# Mutating a minibinder against an Ignavibacteria Rieske protein

The target is a Rieske domain-containing protein from Ignavibacteria, and the sequence used may be just one domain of it. The binding site spans strands and loops that mix nonpolar, polar and charged side chains.

Target sequence: MSDSQFFFICNVADLVEGKGKRFIINDCDVAVFRLNEEISVLSNICPHQKAAIIYDGIIEENKIICPAHSWEFNIKTGCYQDGRHGLDSFEVKVQDGKVFAKIFRKEINW

Starting binder, 89 residues: SIFDRAIDLVREFREYLRDELGEDFDLFVEVREFKSGRHLFASLWLDDDGLAVALRIRREGSRYTFFIYALPEYRDEFSRRVEELRRLQ

All structures and changes in binding described here are computational predictions, not experimental observations.

The starting binder meets the target mainly through its strands. Binder F34, H39, F41 and R56 gather around the nonpolar patch formed by target I58, I65 and P67. Binder F28, S43, W45 and L51 meet the target loops carrying Q49, A68 and H69, while binder R32 and R56 form salt bridges with target E72 and D56, respectively.

Each mutant is made from, and compared with, the incumbent: the best design so far, initially the starting binder. Mutations always refer to binder residues.

## S1D + W45Y + F67Y

With S1D + W45Y + F67Y, the modelled interaction stays about the same, and the incumbent is kept. On strand 2, binder Y45 rests against target Q49 and H69 as tryptophan does, but lacks the hydrogen bond to H69. On strand 4, Y67 only grazes target D56, where phenylalanine packs. Position 1 has no stable target contact either way. Binder R32 gains a hydrogen bond to the target S70 backbone, which may offset the losses.

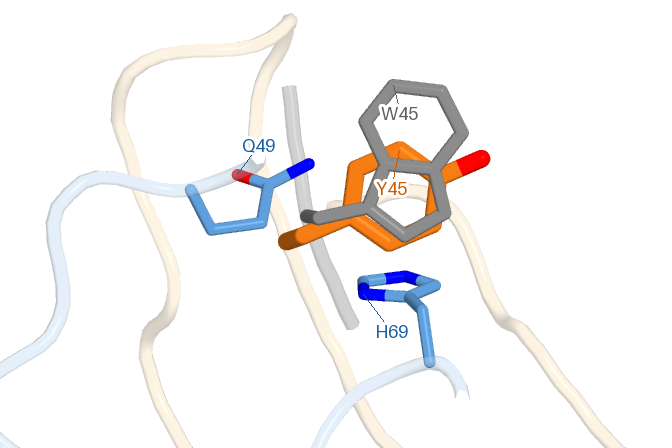
W45Y beside target Q49 and H69, with the old side chain gray, the new one orange and target residues blue. Dashes in these pictures mark polar contacts in a single prediction; the text counts only contacts that most of the models share.

## F41I + F67Y

F41I + F67Y leaves the modelled interaction essentially unchanged and is not carried forward. Binder F41, on strand 2, covers target I58, I65, P67 and S70, whereas the smaller isoleucine reaches P67 and A68. Y67 again just brushes target D56, and binder L51 loses its backbone hydrogen bond to target Q49. A branched nonpolar side chain appears adequate at position 41.

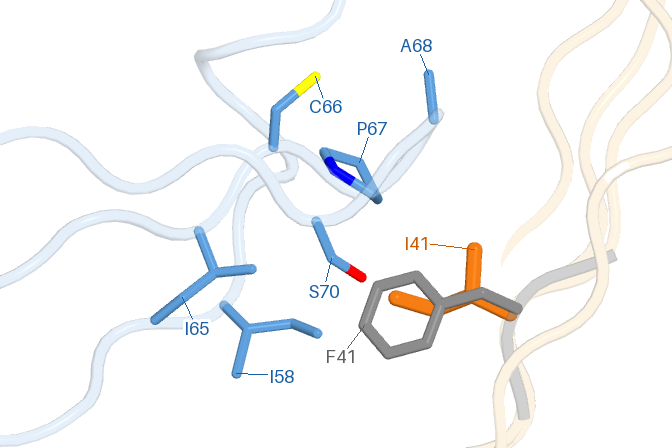
F41I with target I58, I65, P67, A68 and S70.

## F28Y + R56T

After F28Y + R56T, the modelled interaction is about as strong as before, so the incumbent stands. On strand 1, Y28 keeps the contact with target H69. On strand 3, T56 replaces arginine's bonds to target D56 and packing against I58 and P67 with a hydrogen bond to the P67 backbone.

Elsewhere, binder R32, K35 and S36 gain contacts with target S70, E61 and E60, respectively. Binder F34 leaves target I58, and L51 loses its backbone bond to target Q49. These shifts may roughly cancel.

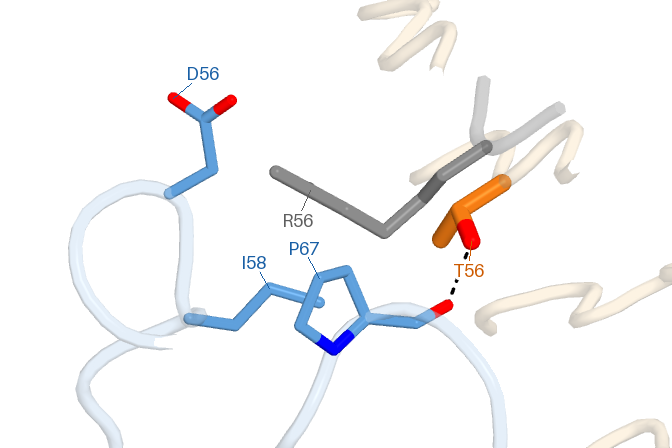
R56T with target D56, I58 and P67.

## F34M + Y69M

F34M + Y69M makes the modelled interaction weaker and is set aside. In the incumbent, loop residue F34 lies against target I58, E60 and I65, and strand 4 residue Y69 against target A51 and I53. Flexible methionines may fill these spaces less well than rings, but the mutant cannot be placed reliably, and neither mutation is tested alone.

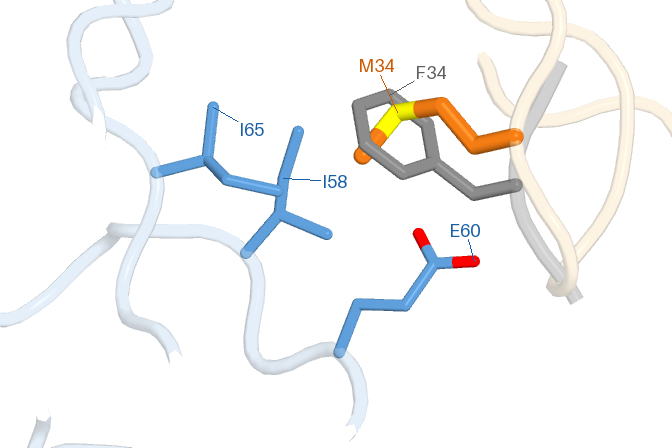
F34M with target I58, E60 and I65.

## F41Q + F67M

With F41Q + F67M, the modelled interaction gets weaker, and the incumbent remains. The mutant's position on the target is uncertain. Glutamine would put a polar amide where binder F41 covers target I58, I65 and P67, a plausible penalty on a nonpolar surface. Removing the F67 ring from target D56 could also contribute.

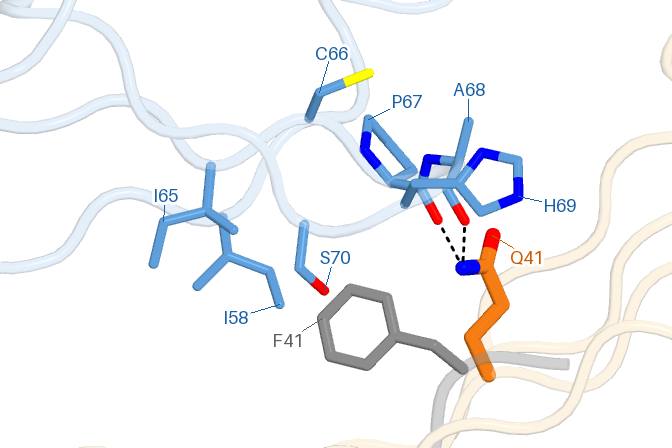
F41Q with target I58, I65, P67 and S70.

## R32F + L51F + F67T

R32F + L51F + F67T weakens the modelled interaction and is dropped. No dependable binding geometry emerges. Phenylalanine cannot replace the salt bridge from binder R32, on strand 1, to target E72. On strand 3, F51 may crowd the space leucine occupies by target Q49, A51 and A68, while T67 offers target D56 less surface.

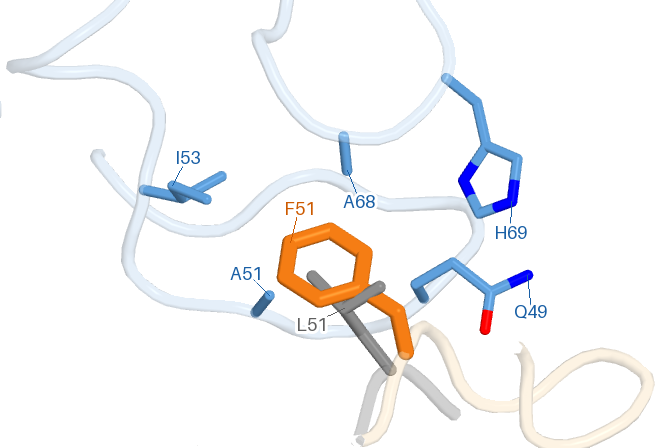
L51F, laid onto the incumbent's pose, with target Q49, A51, I53, A68 and H69.

## W45Y + R87E

W45Y + R87E has no appreciable effect on the modelled interaction and is not retained. Y45 again preserves packing against target Q49 and H69 without the H69 hydrogen bond, suggesting that this bond is dispensable. Position 87, on helix 2, has no lasting target contact with either charge. Binder L51 loses its backbone bond to target Q49.

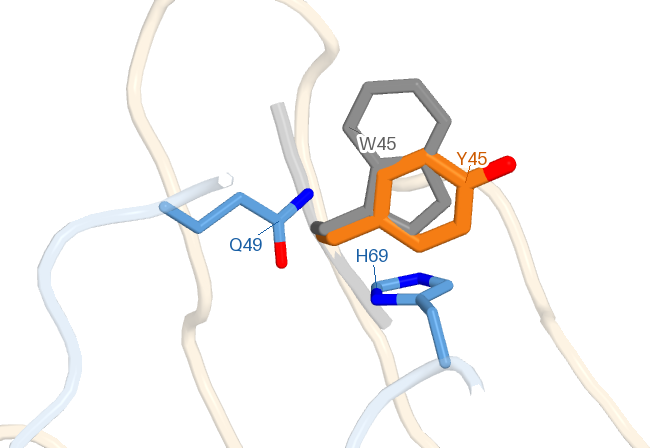
W45Y with target Q49 and H69.

## F34L + G50Q

For F34L + G50Q, the modelled interaction comes out weaker, leaving the incumbent in place. Leucine keeps nonpolar character where binder F34 meets target I58, E60 and I65. Glutamine adds a side chain on strand 3, where G50 scarcely reaches target Q49, and might cause crowding or backbone strain. Without a trustworthy pose, the cause stays open.

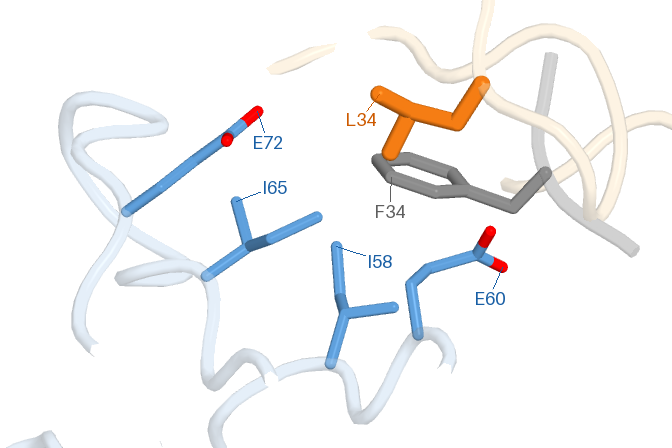
F34L with target I58, E60, I65 and E72.

## F28V + F41M

F28V + F41M gives a weaker modelled interaction and is discarded. The binder loses both the ring against target H69 and the ring over target I58, I65, P67 and S70. Thinning strands 1 and 2 together may leave the surface poorly filled, although the new contacts cannot be established.

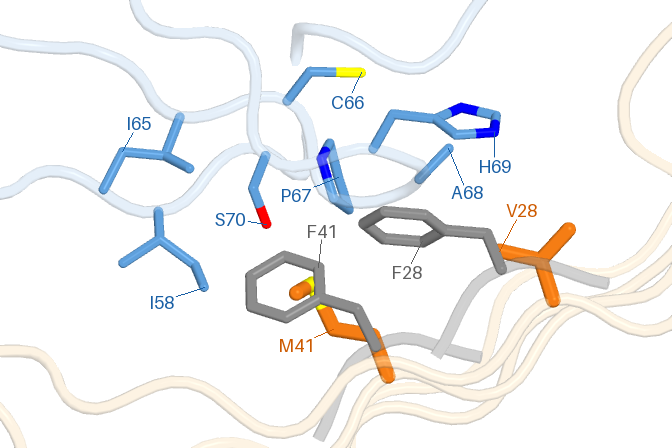
F41M and F28V with target I58, I65, P67, H69 and S70.

## E30Q + F34H + R56Y

Under E30Q + F34H + R56Y, the modelled interaction becomes weaker, so none is kept. Q30 neutralizes the strand 1 residue that hydrogen bonds to target S70, H34 brings polarity toward target I58 and I65, and Y56 removes the charge paired with target D56. Any of these could matter, and the predicted complex is too uncertain to separate them.

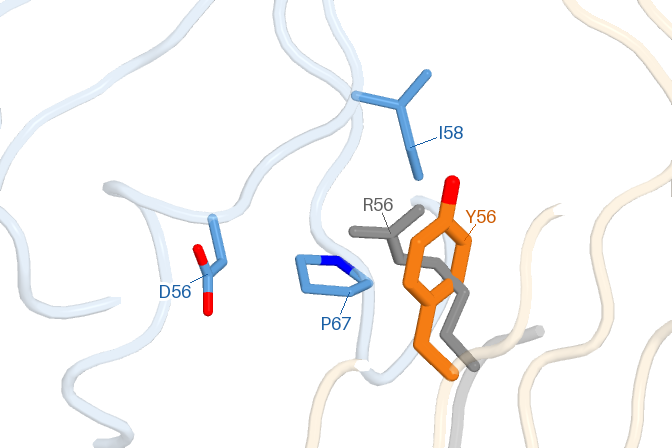
R56Y with target D56, I58 and P67.

## F34M + S43Q + L46F

F34M + S43Q + L46F leaves the modelled interaction weaker, and the incumbent holds. Binder S43, on strand 2, hydrogen bonds to the target A68 backbone, where glutamine may be too long. F46 adds bulk at a position that only skims target Q49. F34M now features in two weaker mutants, but always with other mutations and never with a reliable pose.

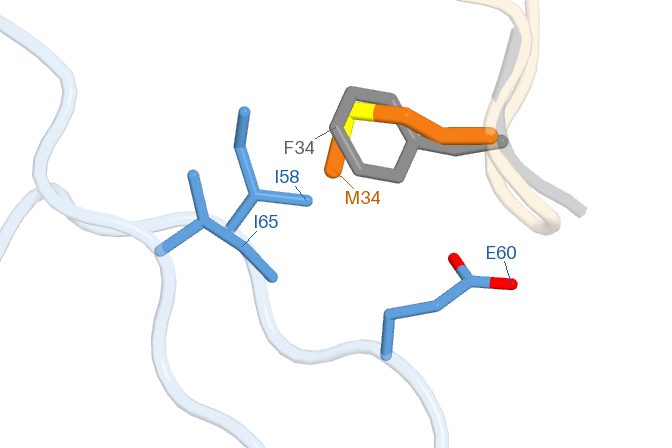
F34M, laid onto the incumbent's pose, with target I58, E60 and I65.

## F34L + K35A + R56K

With F34L + K35A + R56K, the modelled interaction holds roughly level, and the incumbent is unchanged. L34 retains the packing against target I58, E60 and I65. Its loop neighbour A35 loses packing against target E60 but keeps the backbone hydrogen bond, which needs no lysine. K56 still lies on target I58 and P67 without bonding to D56, and binder F67 gains contact with target P67.

Leucine thus seems acceptable at position 34, which points tentatively to G50Q in the earlier pair.

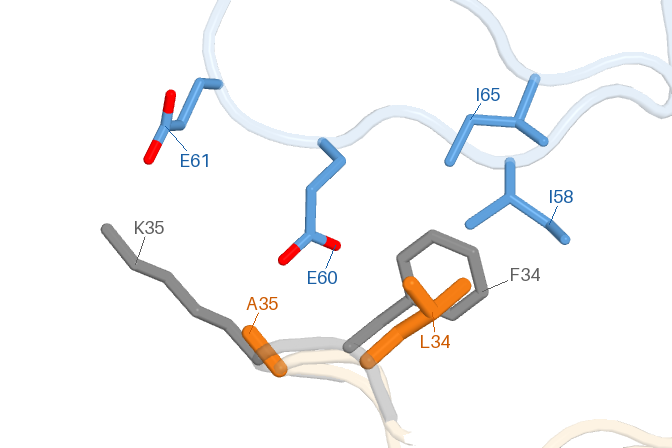
F34L and K35A with target I58, E60, E61 and I65.

## F28M + R32F + R56H

F28M + R32F + R56H weakens the modelled interaction and goes no further. M28 replaces the ring beside target H69, and the other mutations remove the arginines paired with target E72 and D56. The mutant has no well-defined placement. Since other mutants lose the D56 salt bridge without net cost, R32F is a reasonable suspect, though not an isolated one.

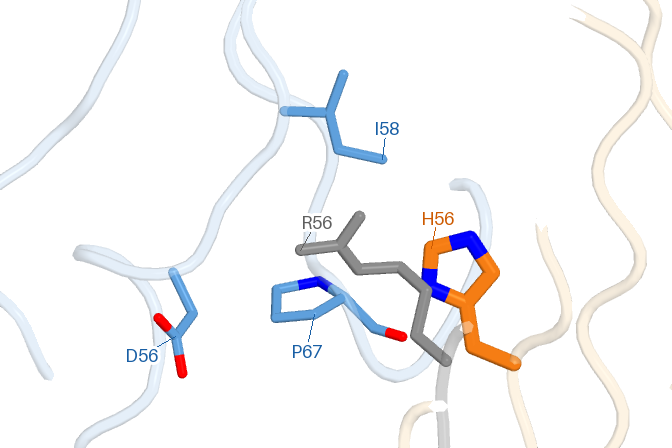
R56H with target D56, I58 and P67.

## E20R + F28L

E20R + F28L makes the modelled interaction much stronger, and this mutant becomes the incumbent. L28 packs against target H69 as phenylalanine does, while position 20, on helix 1, has no stable target contact before or after. Binder F41 gains packing against target A68 and H69, and R32 gains a hydrogen bond to the target S70 backbone. In exchange, binder W45 stops packing against target H69, L51 loses its backbone bond to target Q49, and R56 loses its bond to the target D56 backbone.

Leucine may let the target's H69 loop settle closer to binder F41. Smaller size alone is not a sufficient explanation, since V28 and M28 occur in weaker mutants. The charge reversal at position 20 may also contribute.

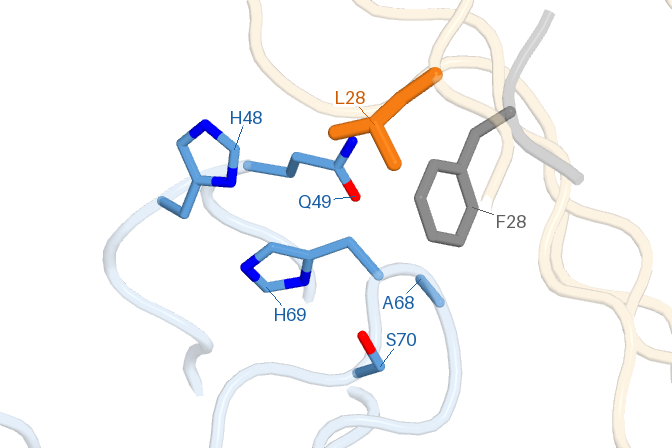
F28L with target H48, Q49, A68, H69 and S70.

## E30R + F34L + D47E

On adding E30R + F34L + D47E, the modelled interaction gets stronger, and all three are carried forward. R30 keeps a hydrogen bond to target S70, and it also packs against H69 and bonds to its backbone. Arginine's long, donor-rich side chain plausibly suits this stretch. L34 holds target I58 and I65 but leaves E60, and loop residue E47 preserves the backbone bond to target K50.

Binder R32 and S36 gain hydrogen bonds to target S70 and E60, respectively, and K35 gains packing against target E61. Binder R56 loses a bond to the target P67 backbone. The gain cannot be assigned to any one mutation.

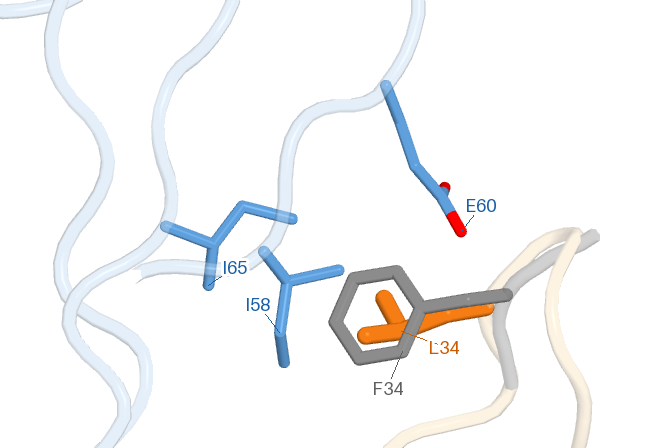
F34L with target I58, E60 and I65.

## D4E + R11E + E23V

D4E + R11E + E23V strengthens the modelled interaction and yields a new incumbent. Binder positions 4 and 11 lie on helix 1 and position 23 in a loop, and none touches the target consistently before or after. The contacts do not explain this result; an effect on the binder's fold or charge distribution is possible.

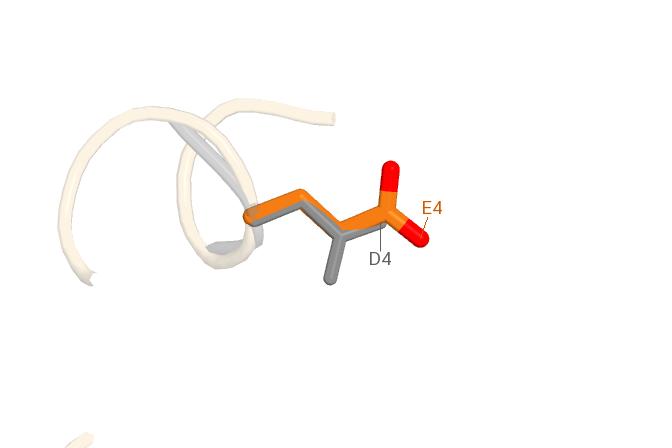
D4E, with no target residue close enough to be drawn.

## R32Y + L51I + R56F

With R32Y + L51I + R56F, the modelled interaction gets much weaker, and the incumbent stays. The mutant cannot be positioned with confidence. Binder R32 bonds to both backbone and side chain of target S70 and pairs with E72, a network tyrosine is unlikely to reproduce. Isoleucine branches close to the backbone that L51 uses to bond with target Q49, and rigid F56 may fit target I58 and P67 less well than arginine.

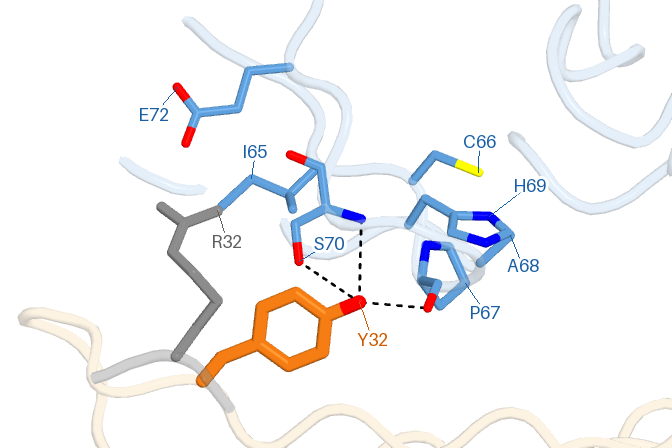
R32Y with target I65, H69, S70 and E72.

## K35W + E47D + L51H

K35W + E47D + L51H produces a far weaker modelled interaction and is not kept. Tryptophan cannot form the salt bridge that binder K35 now makes with target E61, and histidine puts a polar ring where L51 packs against target Q49 and A51. E47D restores a residue that already supported the backbone bond to target K50, so it seems the least likely cause. No credible pose is available to check this.

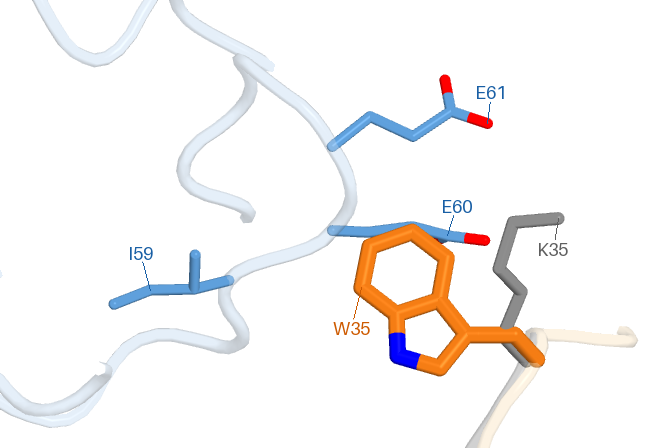
K35W, laid onto the incumbent's pose, with target I59, E60 and E61.

## R30K + L34I + S43K

After R30K + L34I + S43K, the modelled interaction is much weaker, and the incumbent is retained. K30 lacks the guanidinium group that arginine presents near target H69 and S70, and I34 changes the shape facing target I58 and I65. K43 puts a long, charged chain where serine now bonds to target Q49. Crowding there is plausible, but the mutant's arrangement is unresolved.

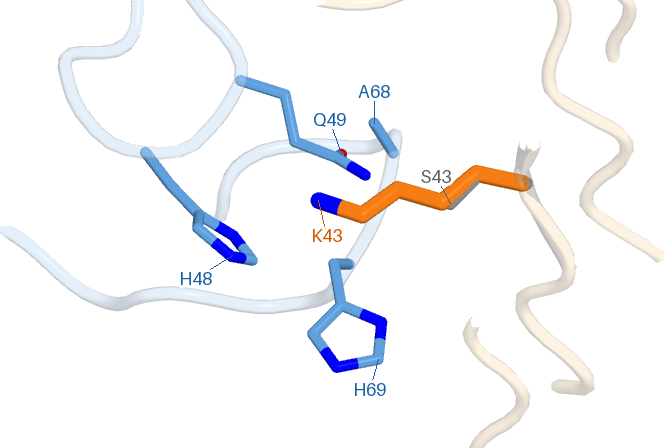
S43K, laid onto the incumbent's pose, with target H48, Q49, A68 and H69.

## D4E + R11E + E20R + E23V + F28L + E30R + F34L + D47E

These accumulated mutations define the best design overall. Its modelled interaction is much stronger than the starting binder's, and its interface is predicted with confidence.

Final sequence: SIFERAIDLVEEFREYLRDRLGVDFDLLVRVRELKSGRHLFASLWLEDDGLAVALRIRREGSRYTFFIYALPEYRDEFSRRVEELRRLQ

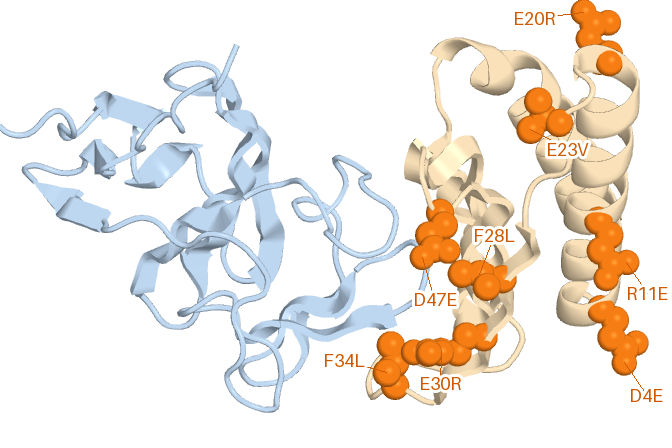
The whole final complex, with the target pale blue, the binder pale orange and side chains that differ from the start as orange spheres.

## What the target wants from a binder

The predictions favor nonpolar cover over target I58, I65 and P67. Binder F41 and L34 supply it, supported by H39, R56 and Y69. Leucine and phenylalanine both serve at position 34, and isoleucine is tolerated at 41. Along the target loops, the favored design places binder L28 against target H69, W45 against target H48 and Q49, and L51 against target Q49 and A51.

Around this core, the predictions favor long, basic side chains: binder R30 at target H69 and S70, R32 at target S70 and E72, and K35 at target E60 and E61. Small binder S43 bonds to target Q49, while the backbones of binder E47, D48 and L51 hold the target's Q49 and K50 loop. A salt bridge to target D56 appears optional, and positions away from the interface can matter too.

The predictions argue against aromatic replacements for binder R32, polar side chains at 34 or 41, methionine at 34, longer side chains at 43 or 50, and phenylalanine, isoleucine or histidine in place of L51. Each caution is an inference from mutants carrying several mutations at once.